Redesigning a minibinder against an actinomycete NUDIX hydrolase

The target was a NUDIX hydrolase from Actinomycetes, or possibly one domain of it: MDEVSAGGLVIDKSGLQGLLIGRRDQKDPTGTKILWSLPKGHIEEGETPEQAAIREVAEETGINSDITKSLGVIDFWFMAGGKRIHKTVHHFIFKETGGLLTPQESEVDEVGWFPLSEIVGLLAYPDEKKLIAKNSELLV

The starting design was a minibinder of 67 residues: QNSDDDEDYKTFTFYYVEGDEEPEPDNSYFLQVELELAKEFSEEELEELEDKLLDLFEEFIEKKLQQ

This is the structural model for those sequences.
Amino acid sequence: MDEVSAGGLVIDKSGLQGLLIGRRDQKDPTGTKILWSLPKGHIEEGETPEQAAIREVAEETGINSDITKSLGVIDFWFMAGGKRIHKTVHHFIFKETGGLLTPQESEVDEVGWFPLSEIVGLLAYPDEKKLIAKNSELLV
Amino acid sequence: QNSDDDEDYKTFTFYYVEGDEEPEPDNSYFLQVELELAKEFSEEELEELEDKLLDLFEEFIEKKLQQ
Repeated sequence: MDEVSAGGLVIDKSGLQGLLIGRRDQKDPTGTKILWSLPKGHIEEGETPEQAAIREVAEETGINSDITKSLGVIDFWFMAGGKRIHKTVHHFIFKETGGLLTPQESEVDEVGWFPLSEIVGLLAYPDEKKLIAKNSELLV
Repeated sequence: QNSDDDEDYKTFTFYYVEGDEEPEPDNSYFLQVELELAKEFSEEELEELEDKLLDLFEEFIEKKLQQ
């Protein structure tokens, strides 16, 4: 089973903050834990990865952006419920060009700008943490 | 470092999820393997290696979880 998505890290107009989406951890009994991640979503028929990434950022966060750099493609397998799923994600760095923070009601619970120095610590998923940490020089 | 210094390697990334959901920090095991000199292998050979690593990782975790 194969899934292809695109997304990445949007840098705000100041150059000092990055854009994260948050989903409430449904398994957290306190109801307060947020799983922070990079905006991303499926590439639609007829889209390039770049077009999908810009569209998904806008849909999930309300933020308009232009791509400034590619961070490359990360793929991984995960095994769950006796199935093997291959996931491929095209990652980019973007610059904010406009819009207003607006979490997509059905997909995300929160959106926010965070200092770039905090992004790696906030990201909930190891592959995203490693991607951003490995490329921290490109975020200046 | 840009990709020029790391151009001749391939990274294989695997999650094993306890349950039937997507990988999350508290429901999965994570394994990442880096192969240097990857350009010496065909795509078919790299896929064969990936399949073997996937099988090994799955078997290893499942054995642990059955203890």

The site centred on a target strand running through F76, W77, F78 and M79. The binder's first strand paired with it backbone to backbone, and a binder helix covered W77, M79 and R84. The binder loop following that strand lay near the target's K27 and Y125, while the second strand reached the target helix carrying P126 and K130. None of these binders was made or assayed, so every structure and outcome here is a computed prediction.

We began with F to M at position 30, in the binder's second strand, which was expected to leave binding about as it was. Phenylalanine had rested against the target's P126 and K130. Methionine kept only P126, and the binder's Y15 lost a hydrogen bond to target D127, apparently at little cost. The starting design stayed in place.

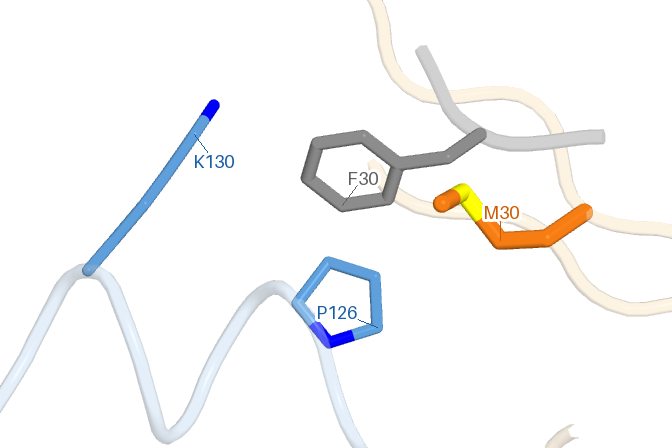
F to M at position 30 beside target P126 and K130, with the old side chain in gray, the new one in orange and target residues in blue. Dashes in these pictures mark polar contacts in a single prediction; the text follows the consensus of the predictions, so the two can differ.

The variant with E to G at loop position 21 was predicted to bind more strongly. It gave up a salt bridge to the target's K27, and glycine only grazed F78 and A80, so the contacts did not explain the gain. Glycine may have let the loop bend more comfortably. This became the best design so far.

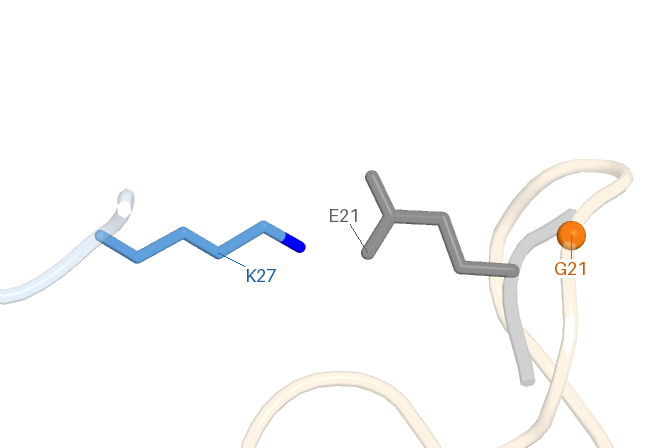
E to G at position 21, with target K27.

With N to Y at position 27, further along the loop, the target was predicted to be held about equally tightly. Asparagine had only brushed target K27, whereas tyrosine lay against it, and the binder's E24 formed a salt bridge to the same lysine. The extra contact brought no clear benefit, and the substitution was left out.

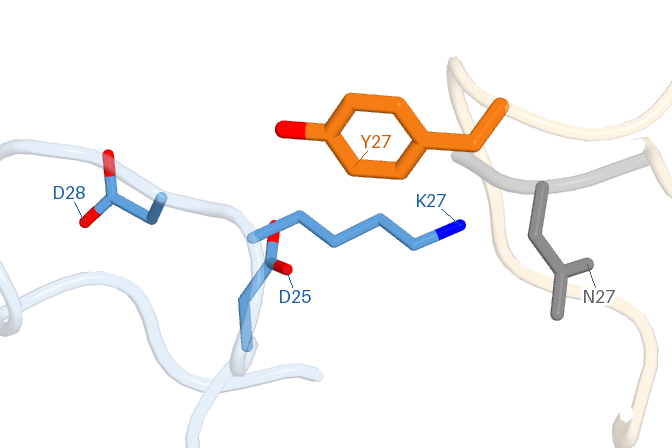
N to Y at position 27, with target D25, K27 and D28.

Next came D to E at position 4, near the binder's N-terminus, together with E to I at helix position 58. Against the best design so far, this variant was at a predicted disadvantage. Position 4 moved clear of the like-charged target E137 but found no lasting partner. I58 touched M79 and R84 but could not keep the salt bridge to R84, and the binder's L54 and F57 came off M79. A loosened helix is a plausible cause, though the substitutions were not tried separately.

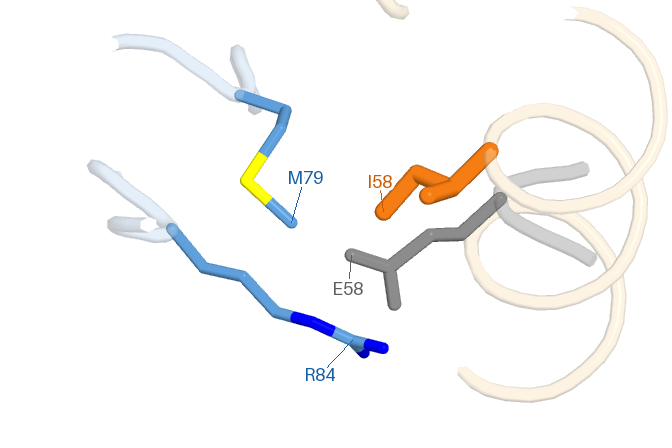
E to I at position 58, with target M79 and R84.

F to Y at position 30 was expected to make little difference to binding. Either ring sat against the target's P126, and the added hydroxyl found no partner, so phenylalanine stayed.

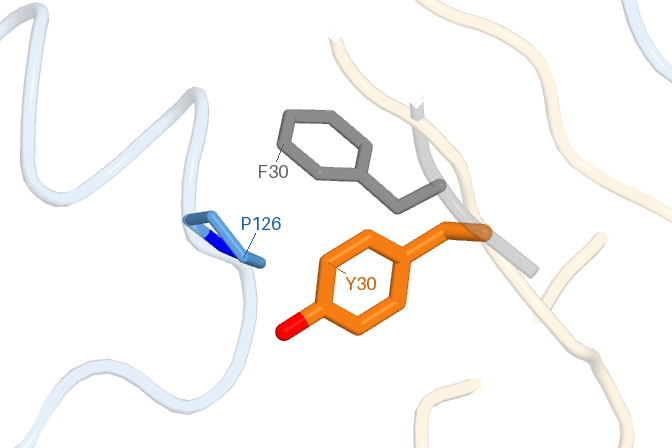
F to Y at position 30, with target P126.

The variant with D to E at helix position 55 was computed to bind about as strongly. Aspartate had formed a salt bridge with target R84, which the longer glutamate scarcely reached. Perhaps the binder's E58, paired with the same arginine, made that bridge dispensable. Aspartate was retained.

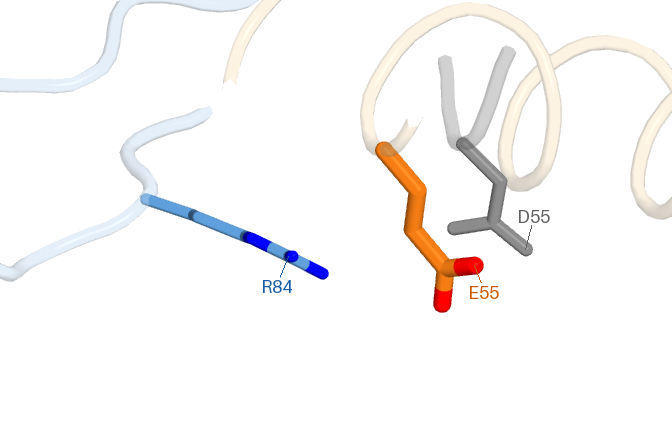
D to E at position 55, with target R84.

With Y to E at position 9, in the first strand, the modelled grip on the target was much the same. A hydrogen bond to target K134 gave way to a salt bridge with K130. This looked like an even exchange of one lysine partner for another, and it was not carried forward.

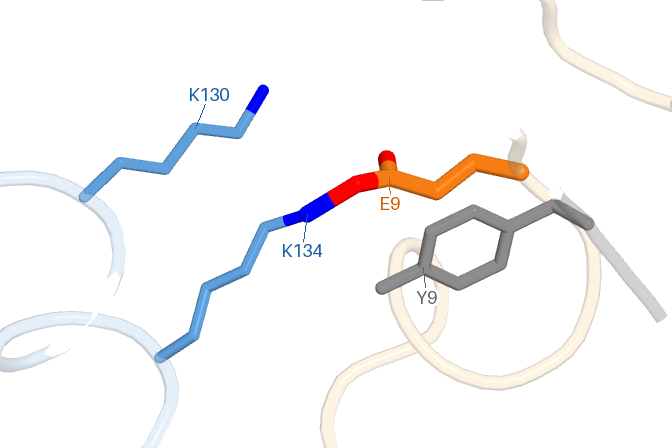
Y to E at position 9, with target K130 and K134.

When E to R at loop position 24 was compared with the best design so far, the predicted advantage went to the variant. Glutamate had made only glancing contact with target L35 and Y125. The arginine lay against the target's R23, despite their shared charge, and hydrogen-bonded to the backbone of the target's own R24. Its long reach and polar tip may have outweighed the repulsion, and it was adopted.

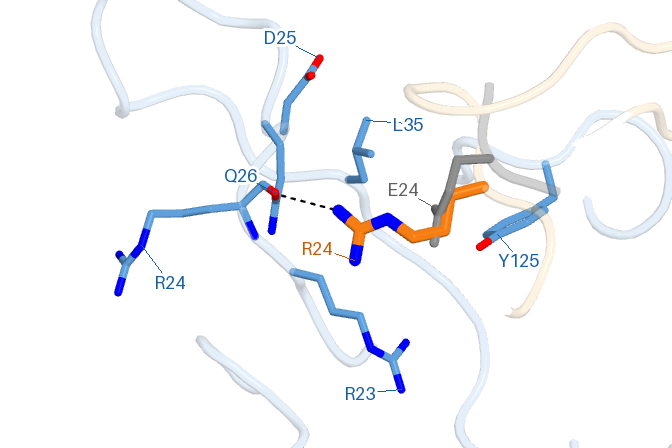
E to R at position 24, with target R23, R24, D25, Q26, L35 and Y125.

P to I at neighbouring position 23 was expected to weaken binding greatly. Isoleucine kept the contact with target F78 and the backbone hydrogen bond to Y125, and even added F76. However, the binder's E22 lost its salt bridge to K87, and its D26 left L35. Proline restricts the backbone, so it may have been holding the loop in shape. It stayed.

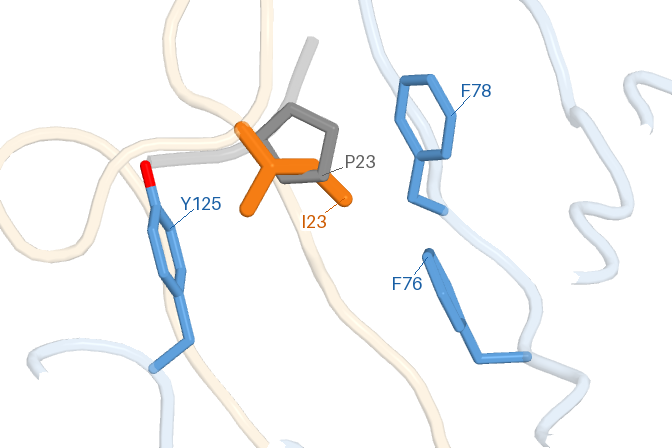
P to I at position 23, with target F76, F78 and Y125.

The variant with R to L at position 24 was predicted to bind less strongly. Leucine still touched target R23 and removed the charge repulsion, but it could not hydrogen-bond to the target backbone. Nonpolar contact alone seemed insufficient, and arginine was kept.

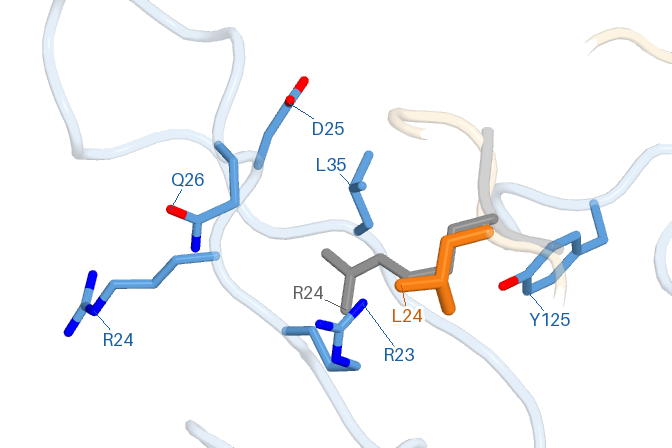
R to L at position 24, with target R23, R24, D25, Q26, L35 and Y125.

With D to G at loop position 26, the target was predicted to be held more weakly. Although close to the negatively charged target D25, the aspartate had hydrogen-bonded to the backbone of Q26 and nestled against K27 and L35. Glycine kept only a backbone hydrogen bond to K27, suggesting that the side chain had been worth its repulsion. The variant was set aside.

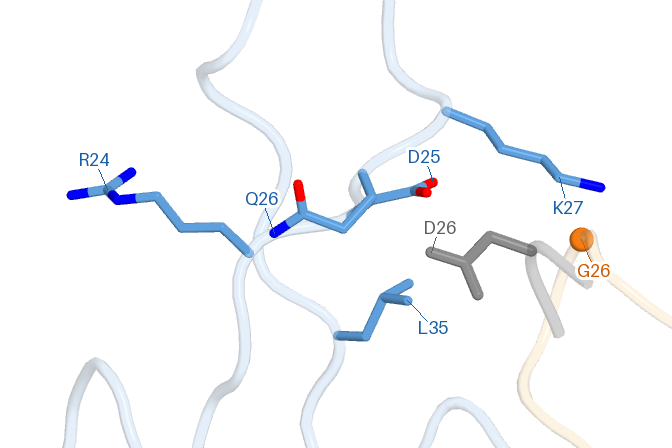
D to G at position 26, with target R24, D25, Q26, K27 and L35.

We then saw D to S at position 26 combined with E to D at helix position 50, and the prediction favored the best design so far. Serine touched target K27 but lost L35 and the hydrogen bonds to Q26 and K27. At position 50, packing against W77 became a hydrogen bond, and the like-charge approach to D75 disappeared. The result echoed the glycine variant, but either substitution could have contributed.

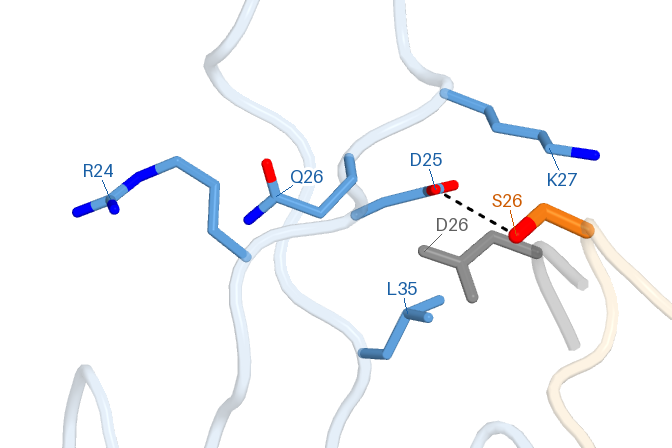
D to S at position 26, with target R24, D25, Q26, K27 and L35.

D to I at position 4, together with F to M at position 30, was expected to improve binding. Aspartate had lacked a stable partner, whereas isoleucine settled among the target's I74, D127, K130 and L131. The binder's N2 bonded to the backbone of D75, and its S3 paired with V73. M30, meanwhile, hardly reached P126. Since methionine alone had earlier been neutral, a hydrophobic anchor for the N-terminus is the likelier explanation, although I4 was never tried by itself. Both substitutions were carried forward.

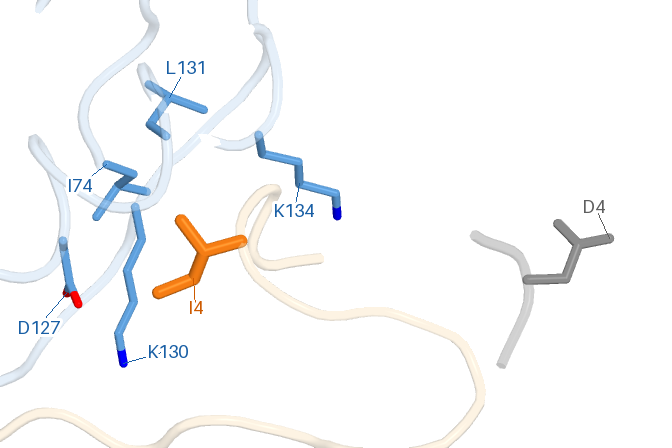
D to I at position 4, with the old binder laid onto the new pose and target I74, D127, K130, L131 and K134 drawn.

The variant with Y to L at position 15, in the first strand, was predicted to bind far less strongly. Leucine still touched target F76 and F78 and preserved the backbone pairing with W77 and M79, but the binder's N2 and S3 lost contacts with D75, G72 and V73. A broad ring may fit those phenylalanines better than a branched side chain does. Tyrosine stayed.

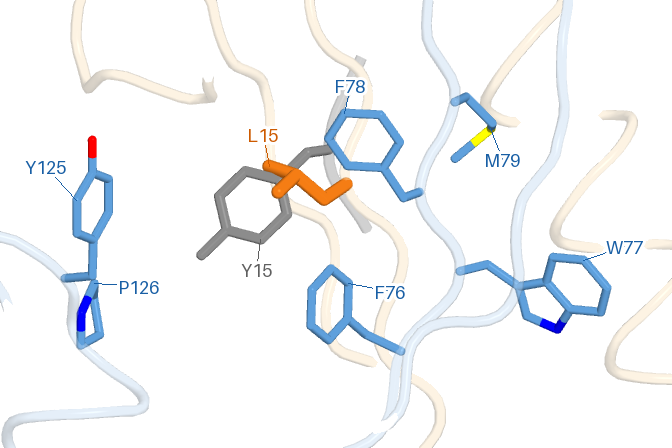
Y to L at position 15, with target F76, W77, F78, M79, Y125 and P126.

With V to I at position 17, in the same strand, the modelled hold on the target was much weaker. Isoleucine kept valine's backbone pairing with M79 and its contact with A80, and added packing against F78 and M79. The contacts offered no clear reason for the loss, though the extra methyl group may have crowded a snug site. Valine was kept.

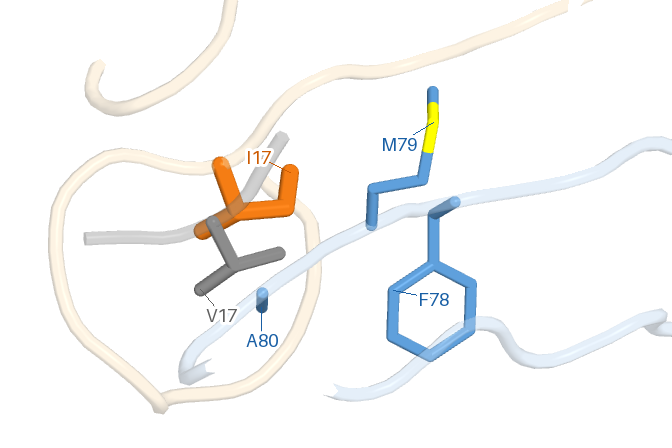
V to I at position 17, with target F78, M79 and A80.

Y to M at position 15, combined with R to E at position 24, left a large predicted advantage with the best design so far. Methionine touched target F76 but lost F78, and the binder's N-terminus shed contacts with I74, D75 and K134. Glutamate gained a salt bridge with target R23 and a hydrogen bond to Y125, yet these did not rescue the variant. Both positions had fared worse without tyrosine or arginine before, so the blame could not be divided.

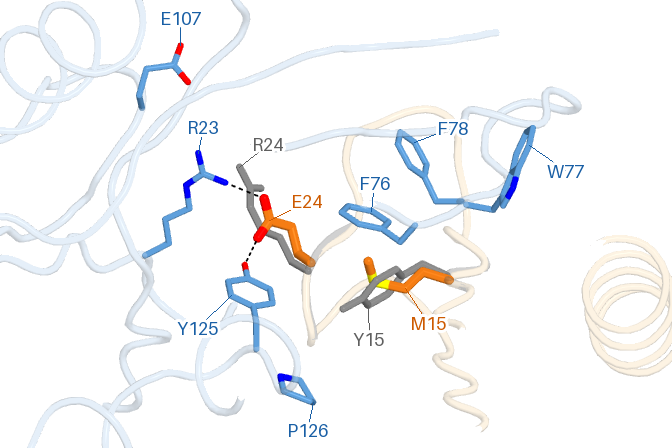
Y to M at position 15 and R to E at position 24, with target R23, F76, W77, F78, E107, Y125 and P126.

Q to W at position 1 was expected to leave binding essentially unchanged. Glutamine had only skimmed target V73, and tryptophan found no settled contact, probably leaving its ring exposed. It was not adopted.

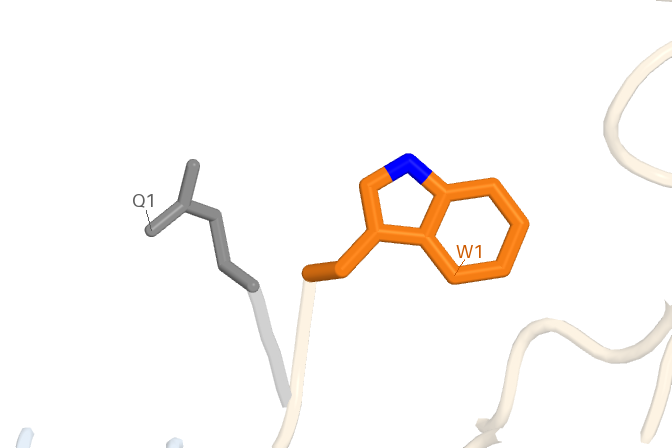
Q to W at position 1, with no target residue close enough to be drawn.

The best design overall carried D to I at position 4, E to G at position 21, E to R at position 24 and F to M at position 30. Its interface was modelled with confidence, and it was predicted to bind far better than the start.

Its sequence was: QNSIDDEDYKTFTFYYVEGDGEPRPDNSYMLQVELELAKEFSEEELEELEDKLLDLFEEFIEKKLQQ

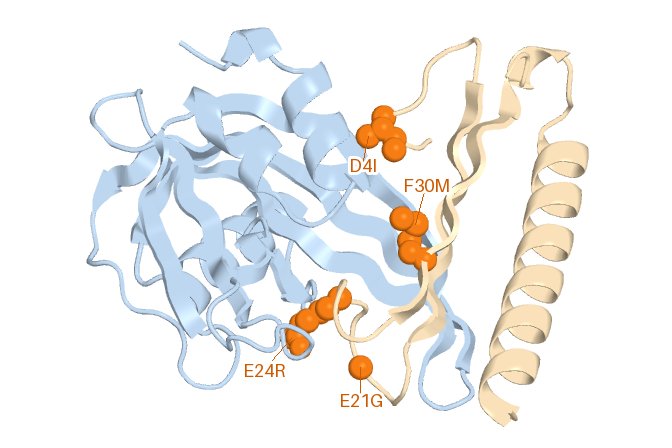
The whole final complex, with the target in pale blue, the binder in pale orange and the side chains that differ from the start as orange spheres.

So what did this target want? The predictions favored a binder strand, positions 13 to 17, paired with the target's W77 and M79, with tyrosine at 15 against F76 and F78 and a compact valine at 17. In the loop they favored glycine at 21, proline at 23, arginine at 24 and aspartate at 26. The best design also had a hydrophobic residue at 4, beside target I74 and L131, and a helix with L54 and F57 on target M79 and E58 paired with R84. Positions 1, 9, 27, 30 and 55 tolerated the substitutions tried.

The predictions argued against replacing the ring at 15, enlarging 17, removing the proline at 23 or shrinking 26. They also warned against judging by charge alone, since the binder's R24 and D26 were both preferred despite like-charged neighbours on the target.